# Substitutions at a nanobody's interface with a MaoC family dehydratase

The starting design is a 124-residue nanobody that sits with CDR2 and CDR3 against a loop-rich surface of a MaoC family dehydratase from Actinomycetes.

Target: MKRYARPELLVDEAGGQLGVSDWRPVTQRLVDEFAALTGDRQWIHTDPSRAAASPFGGTIAHGFLIASLVPSLLDEVVTVDGCVLVLNKGVERLSFDAAVPTGSRIRARIGVASARRRPRGYVECVYSSAIEVDGTADAACTMLVRYLYQAATGAAGS

Starting binder: QVQLVESVGGLVQPGDSLRLSCAASGPTLSRYPMAWFRQVPGKEREFVSHINRNGHAFYADSVEGRFTISRDSAKRTVYLQMNTLAPEDTAAYYCAAASLFPWGFYSVDGWSSWGQGTLVTVSS

The two are predicted to dock like this:
Amino acid sequence: MKRYARPELLVDEAGGQLGVSDWRPVTQRLVDEFAALTGDRQWIHTDPSRAAASPFGGTIAHGFLIASLVPSLLDEVVTVDGCVLVLNKGVERLSFDAAVPTGSRIRARIGVASARRRPRGYVECVYSSAIEVDGTADAACTMLVRYLYQAATGAAGS
Amino acid sequence: QVQLVESVGGLVQPGDSLRLSCAASGPTLSRYPMAWFRQVPGKEREFVSHINRNGHAFYADSVEGRFTISRDSAKRTVYLQMNTLAPEDTAAYYCAAASLFPWGFYSVDGWSSWGQGTLVTVSS
């Protein structure tokens, strides 16, 4: 866990690696809930019997489910204090490079691609995220995720 | 890292049978999809067969009904039983593995580890 007393300190991390999250199980229940929430009920995600007879040999997680987990996995790697607001401003270079079988454990490897100060006390940080699957060397999902931090002027008075 | 070693192939007559094996070392076979491909000289490597972790097998149309893929997880070995061999089956046969689950099981691009290849010649 990396902890920063204020978002401006992220500027010094550009080009570096911050660490990896803990392993998180991707259960069938989680996949089924995402399918229900989003309406993406394709059989490869939701029908274990049919998926077991497919080339995959079992159900697989939605790519977008895996991508959606990045912010909470990132929270296991990095904590930024001194903020009144934190926003996800965008995602770049999102790639689903391999299927994630249901029942796998995943983790996020987090780095800082860039970070810069912005007007009015904001800091922009672009994190790199590589989702690793337990038992393999390859990343299943890679992306750049743009965070916007609004520094708390209360640390210096407001 | 997965290392794959195919058995020695051979020279056979039309109608004969031959069994190939592929021994894997490294991560367990149960986590890695496995396949057989083959390459005729002057042609691209083509899909022959794939077996999923539940033992369900998939075949190229040209070999279905004649070839059987199987797995022995206790020995970390995958087999290809080739029956009713014909001259068009003459090729170098390759065992392949993927680090997880490739999107394209039937193309070479989905597979990250390969054996050295073994030649099977069916006389004309």

Numbering is sequential along each chain and follows no antibody scheme. CDR2 hydrogen-bonds to the backbone of target A52–G57, while CDR3 covers target F56, the F96–P101 stretch and the loop around D138. All structures and binding effects here are computed, and confirming them would take experiments.

## Mutant 1: S99D + F105L

If S99D + F105L is made, the binder is predicted to bind worse. Originally, S99 hydrogen-bonds to target D138, and F105 rests on target P55 and F56. The mutant cannot be placed reliably. Repulsion between aspartates and loss of the aromatic ring are both plausible causes.

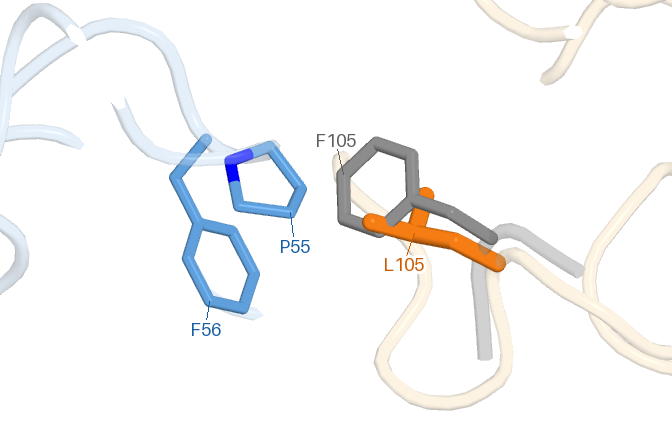
F105L beside target P55 and F56, with the old side chain gray, the new one orange and target residues blue. Dashes in these pictures mark polar contacts in a single prediction; only those that persist from model to model count as bonds in the text.

## Mutant 2: F101V

F101V tightens the predicted hold on the target and becomes the running best. Valine keeps the contacts with target F56 and P101 and the backbone hydrogen bond to A99, and now also packs against A99. Binder R53 reaches target P101, although binder H50 loses its bond to target P55. The compact side chain probably fits better where the backbones meet.

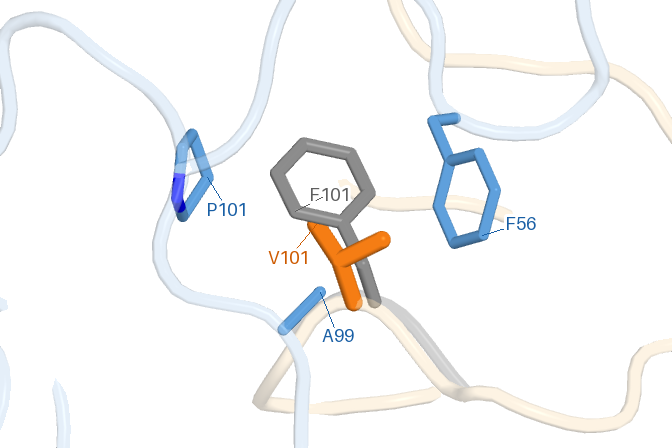
F101V with target F56, A99 and P101.

## Mutant 3: N52Q + L100W

For N52Q + L100W, the predicted outcome is a large loss of affinity. In the running best, N52 bonds to the backbone of target A52 and S54, and L100 nestles among target A98, V133, T136, D138 and A140. No dependable pose emerges. A longer amide could miss its partners, or tryptophan could crowd the site.

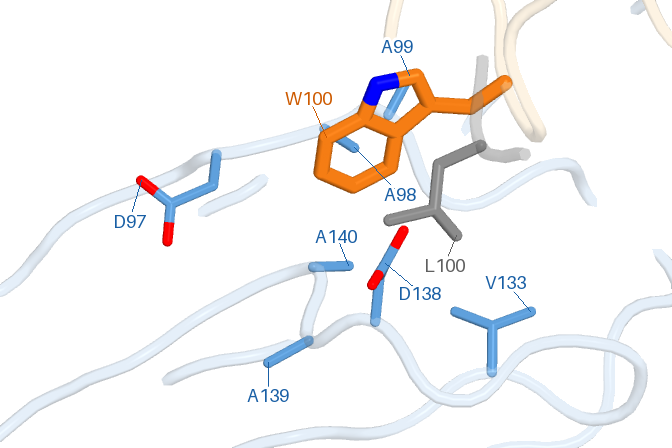
L100W laid onto the earlier pose, with target D97–A99, V133 and D138–A140.

## Mutant 4: H56L + L100R

With H56L + L100R, the binder is expected to bind better, and both substitutions carry forward. L56 stays against target A53 but lacks histidine's bond to the A52 backbone. R100 keeps target A98 and D138, trading V133, T136 and A140 for contact with D97 and a hydrogen bond to the A139 backbone.

Binder H50 also regains its bond to target P55, and binder S99 pairs backbones with target A137. Arginine plausibly suits the neighboring aspartates, though neither substitution is tested alone.

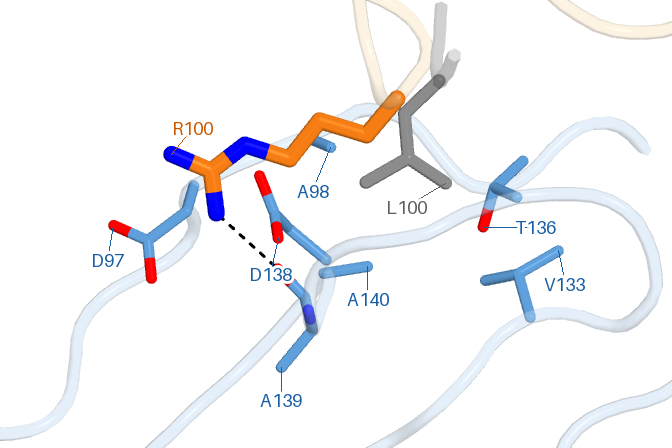
L100R among target D97, A98, V133, T136 and D138–A140.

## Mutant 5: F58W + W103Y

F58W + W103Y leaves the modelled hold looser than that of the running best. W58 adds target A53 to the S54 and P55 contacts. Y103 exchanges target I60 for D97 and shifts its hydrogen bond from the F96 backbone to that of A98. Binder H50 loses its bond to target P55, so the larger ring at 58 may disturb how CDR2 sits.

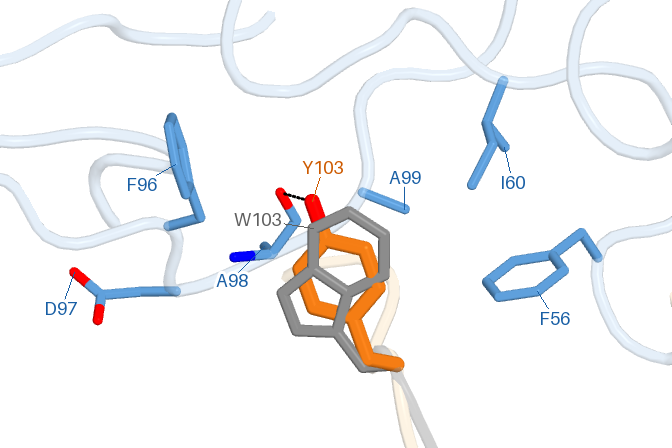
W103Y with target F56, I60 and F96–A99.

## Mutant 6: W103Y

For W103Y alone, the prediction is essentially unchanged affinity, and the running best stays. Tyrosine makes the same exchanges as before, while binder Y32 gains contact with target G135 and T136, including a bond to the G135 backbone. Either hydrogen-bonding aromatic seems adequate at 103, which points to F58W as the liability in mutant 5.

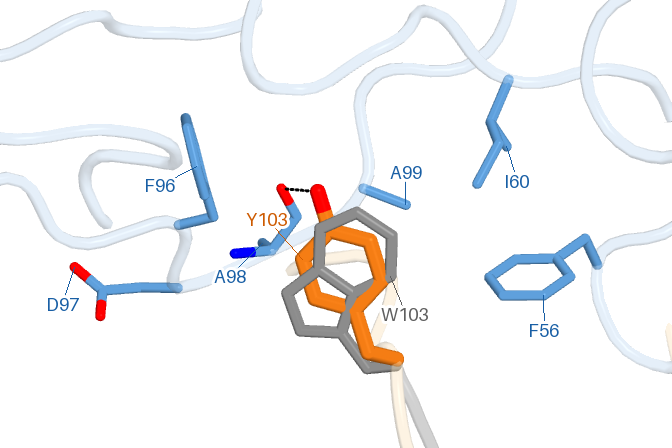
W103Y against target F56, I60 and F96–A99.

## Mutant 7: H50N

If H50N is made, predicted binding gets worse. H50 both leans on target P55 and hydrogen-bonds to its backbone, whereas N50 only grazes that proline. Asparagine can donate a hydrogen bond too, but apparently lacks the reach and ring surface needed here.

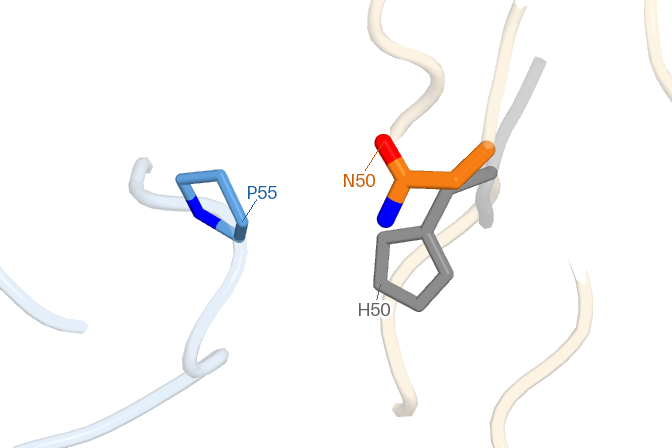
H50N next to target P55.

## Mutant 8: N54R + F58W

N54R + F58W leaves the predicted hold far looser. In the running best, N54 bonds to the backbone of target A52 and G57, and F58 covers target S54 and P55. The mutant's placement is uncertain. F58W is already suspect, and arginine may be too long to replace the short amide.

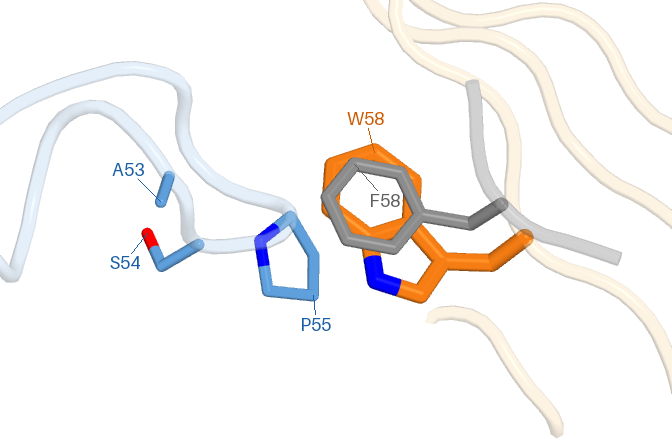
F58W with target A53, S54 and P55.

## Mutant 9: W103Y + F105Y

The computed outcome for W103Y + F105Y is a large drop in affinity. Y103 behaves as in mutant 6, but Y105 loses target F56 and retains only P55. In CDR2, H50 loses its bond to target P55, and N52 lets go of target A52 and G57. Binder R53 gains contacts with target F56 and P101.

Since W103Y alone is neutral, F105Y is the likely cause. Its hydroxyl may fit poorly against this nonpolar patch.

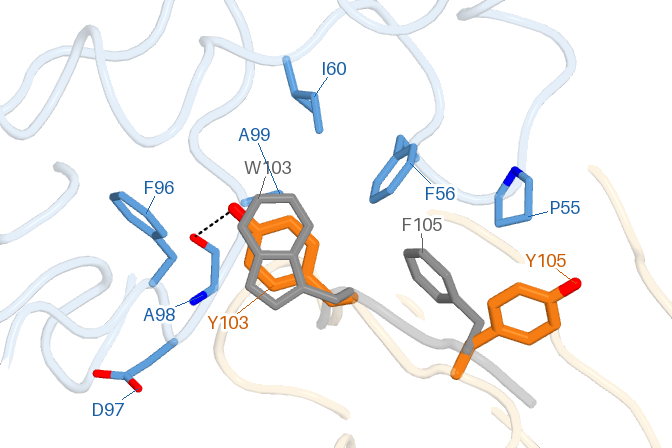
W103Y and F105Y with target P55, F56, I60 and F96–A99.

## Mutant 10: L29V + F58W

With L29V + F58W, the binder is expected to bind far worse. Binder L29 has no steady target contact in the running best, while F58 lies on target S54 and P55. The mutant has no trustworthy pose, and the contacts do not explain the size of the loss.

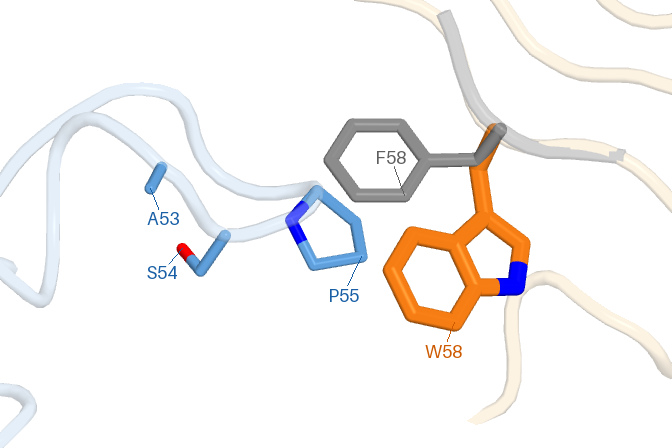
F58W laid onto the earlier pose, beside target A53, S54 and P55.

## Mutant 11: F58W + F105Y

F58W + F105Y greatly loosens the predicted hold. Both original phenylalanines touch target P55, and no convincing arrangement is found for their replacements. This fits the earlier suggestion that the surface around this proline tolerates added bulk or polarity poorly.

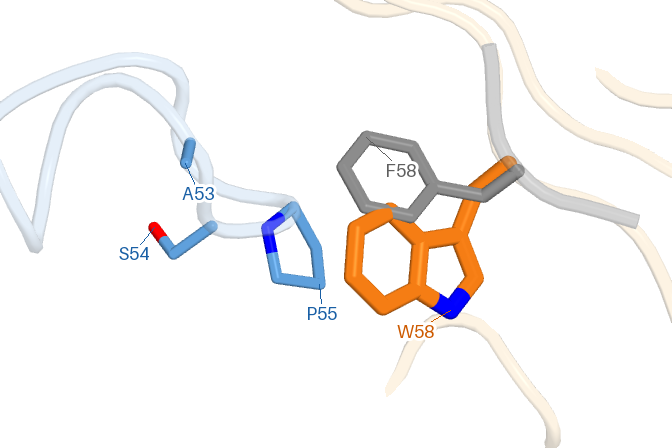
F58W near target A53, S54 and P55.

## Mutant 12: Y32H + W103Y

For Y32H + W103Y, the predicted outcome is a gain of affinity, and both join the running best. Y32 only brushes target G135–A137, and H32 makes no lasting contact. Its neighbors engage instead: S30 pairs backbones with target G135, while R31 meets target P101 and hydrogen-bonds to S104. Y103 again gains target D97 and bonds to A98, this time keeping I60.

Comparison with mutant 6 credits Y32H, at least alongside Y103. It may act indirectly by letting CDR1 settle against the target.

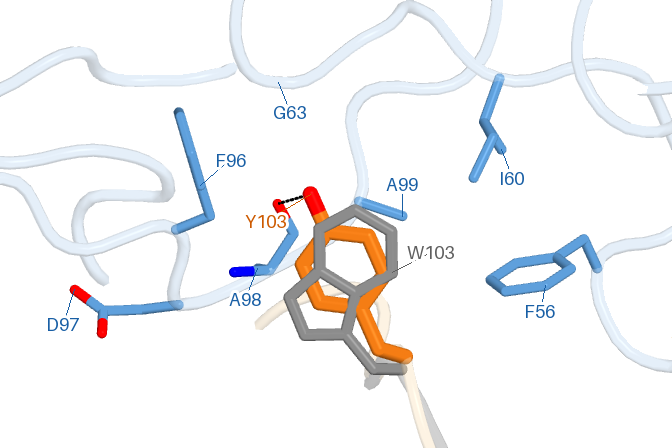
W103Y with target F56, I60, G63 and F96–A99.

## Mutant 13: N52G + R53G

If N52G + R53G is made, binding is predicted to be far worse. The glycines remove N52's bonds to the backbone of target A52 and S54, along with both side chains' packing against target G57. No reliable pose remains. Added flexibility in CDR2 may compound the loss.

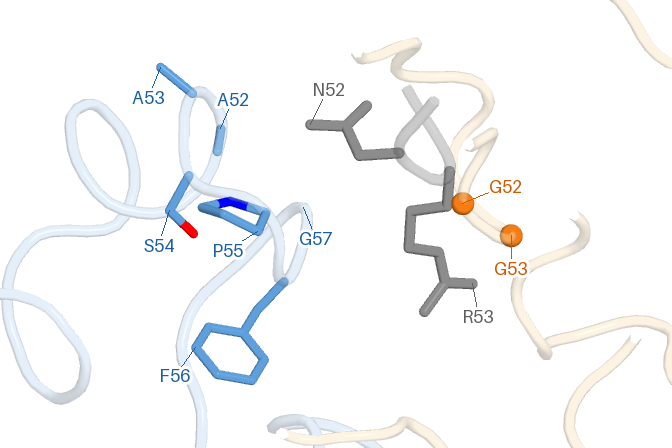
N52G and R53G along target A52–G57.

## Mutant 14: R100K

R100K leaves the computed hold looser than that of the running best. Lysine still touches target D97, A98 and D138, but loses T136 and the bond to the A139 backbone. Binder S30 and R31 also lose their links to target G135, P101 and S104. Positive charge alone seems insufficient, so arginine's reach and hydrogen-bonding geometry probably matter.

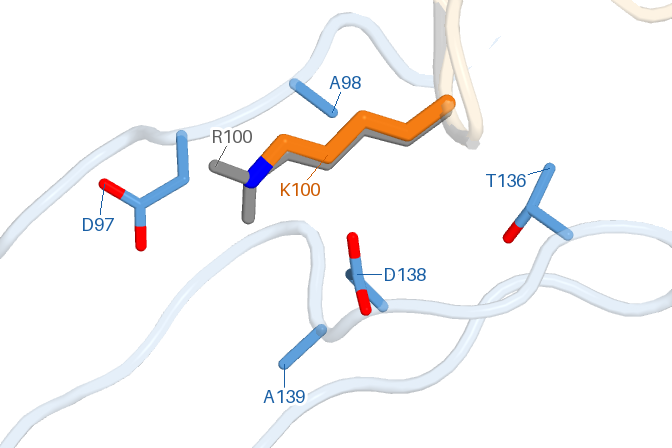
R100K with target D97, A98, T136, D138 and A139.

## Mutant 15: N54E

For N54E, the prediction is a large loss of affinity. N54 bonds to the backbone of target A52 and G57, whereas the mutant cannot be positioned with confidence. Glutamate is longer and cannot donate hydrogen bonds to backbone carbonyls. Together with mutant 8, this suggests that a short, neutral amide suits the site.

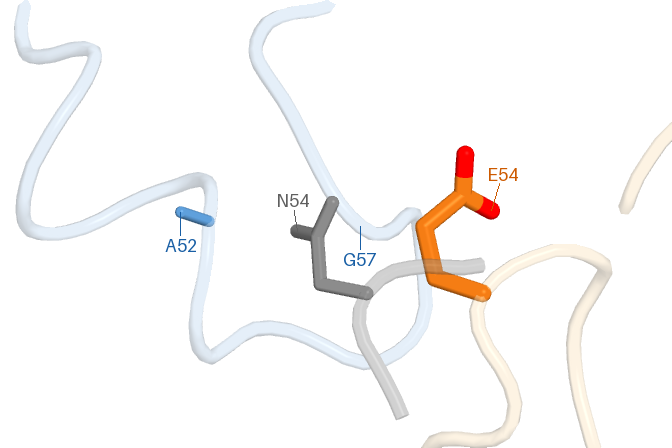
N54E beside target A52 and G57.

## What this target wants from a binder

The best design is mutant 12, carrying Y32H + H56L + L100R + F101V + W103Y. It is predicted to bind far better than the start, with moderate confidence in the modelled interface.

Final binder: QVQLVESVGGLVQPGDSLRLSCAASGPTLSRHPMAWFRQVPGKEREFVSHINRNGLAFYADSVEGRFTISRDSAKRTVYLQMNTLAPEDTAAYYCAAASRVPYGFYSVDGWSSWGQGTLVTVSS

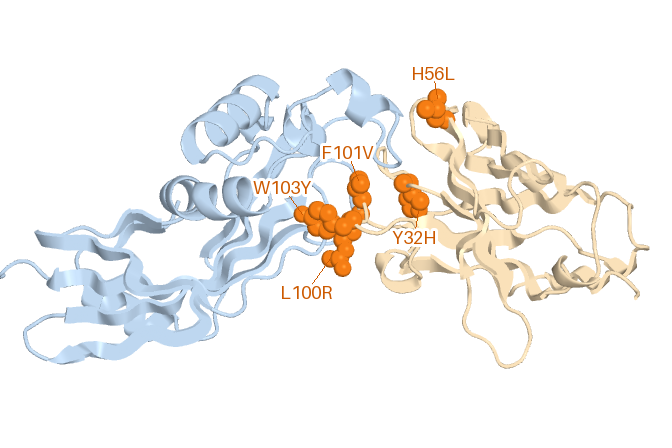
The final complex, with the target pale blue, the binder pale orange and side chains that differ from the start as orange spheres.

Along target A52–G57, the predictions favor side chains that hydrogen-bond to the backbone, namely binder H50, N52 and N54. Phenylalanines at binder 58 and 105 supply the packing around target P55.

In CDR3, they favor compact valine at 101 and arginine over lysine at 100, beside target D97 and D138. Binder S99 bonds to target A137 and D138, and position 103 accepts tyrosine or tryptophan. Histidine at binder 32 appears to help neighboring CDR1 residues engage.

The clearest substitutions to avoid are H50N, N54E, R100K, F58W and F105Y. L29V, N52Q, N52G, R53G, N54R, S99D, L100W and F105L appear only in losing pairs, so their individual costs remain uncertain. Overall, the predictions favor preserving the close fit around target P55 and F56 while building contacts toward target D97–P101 and G135–A139.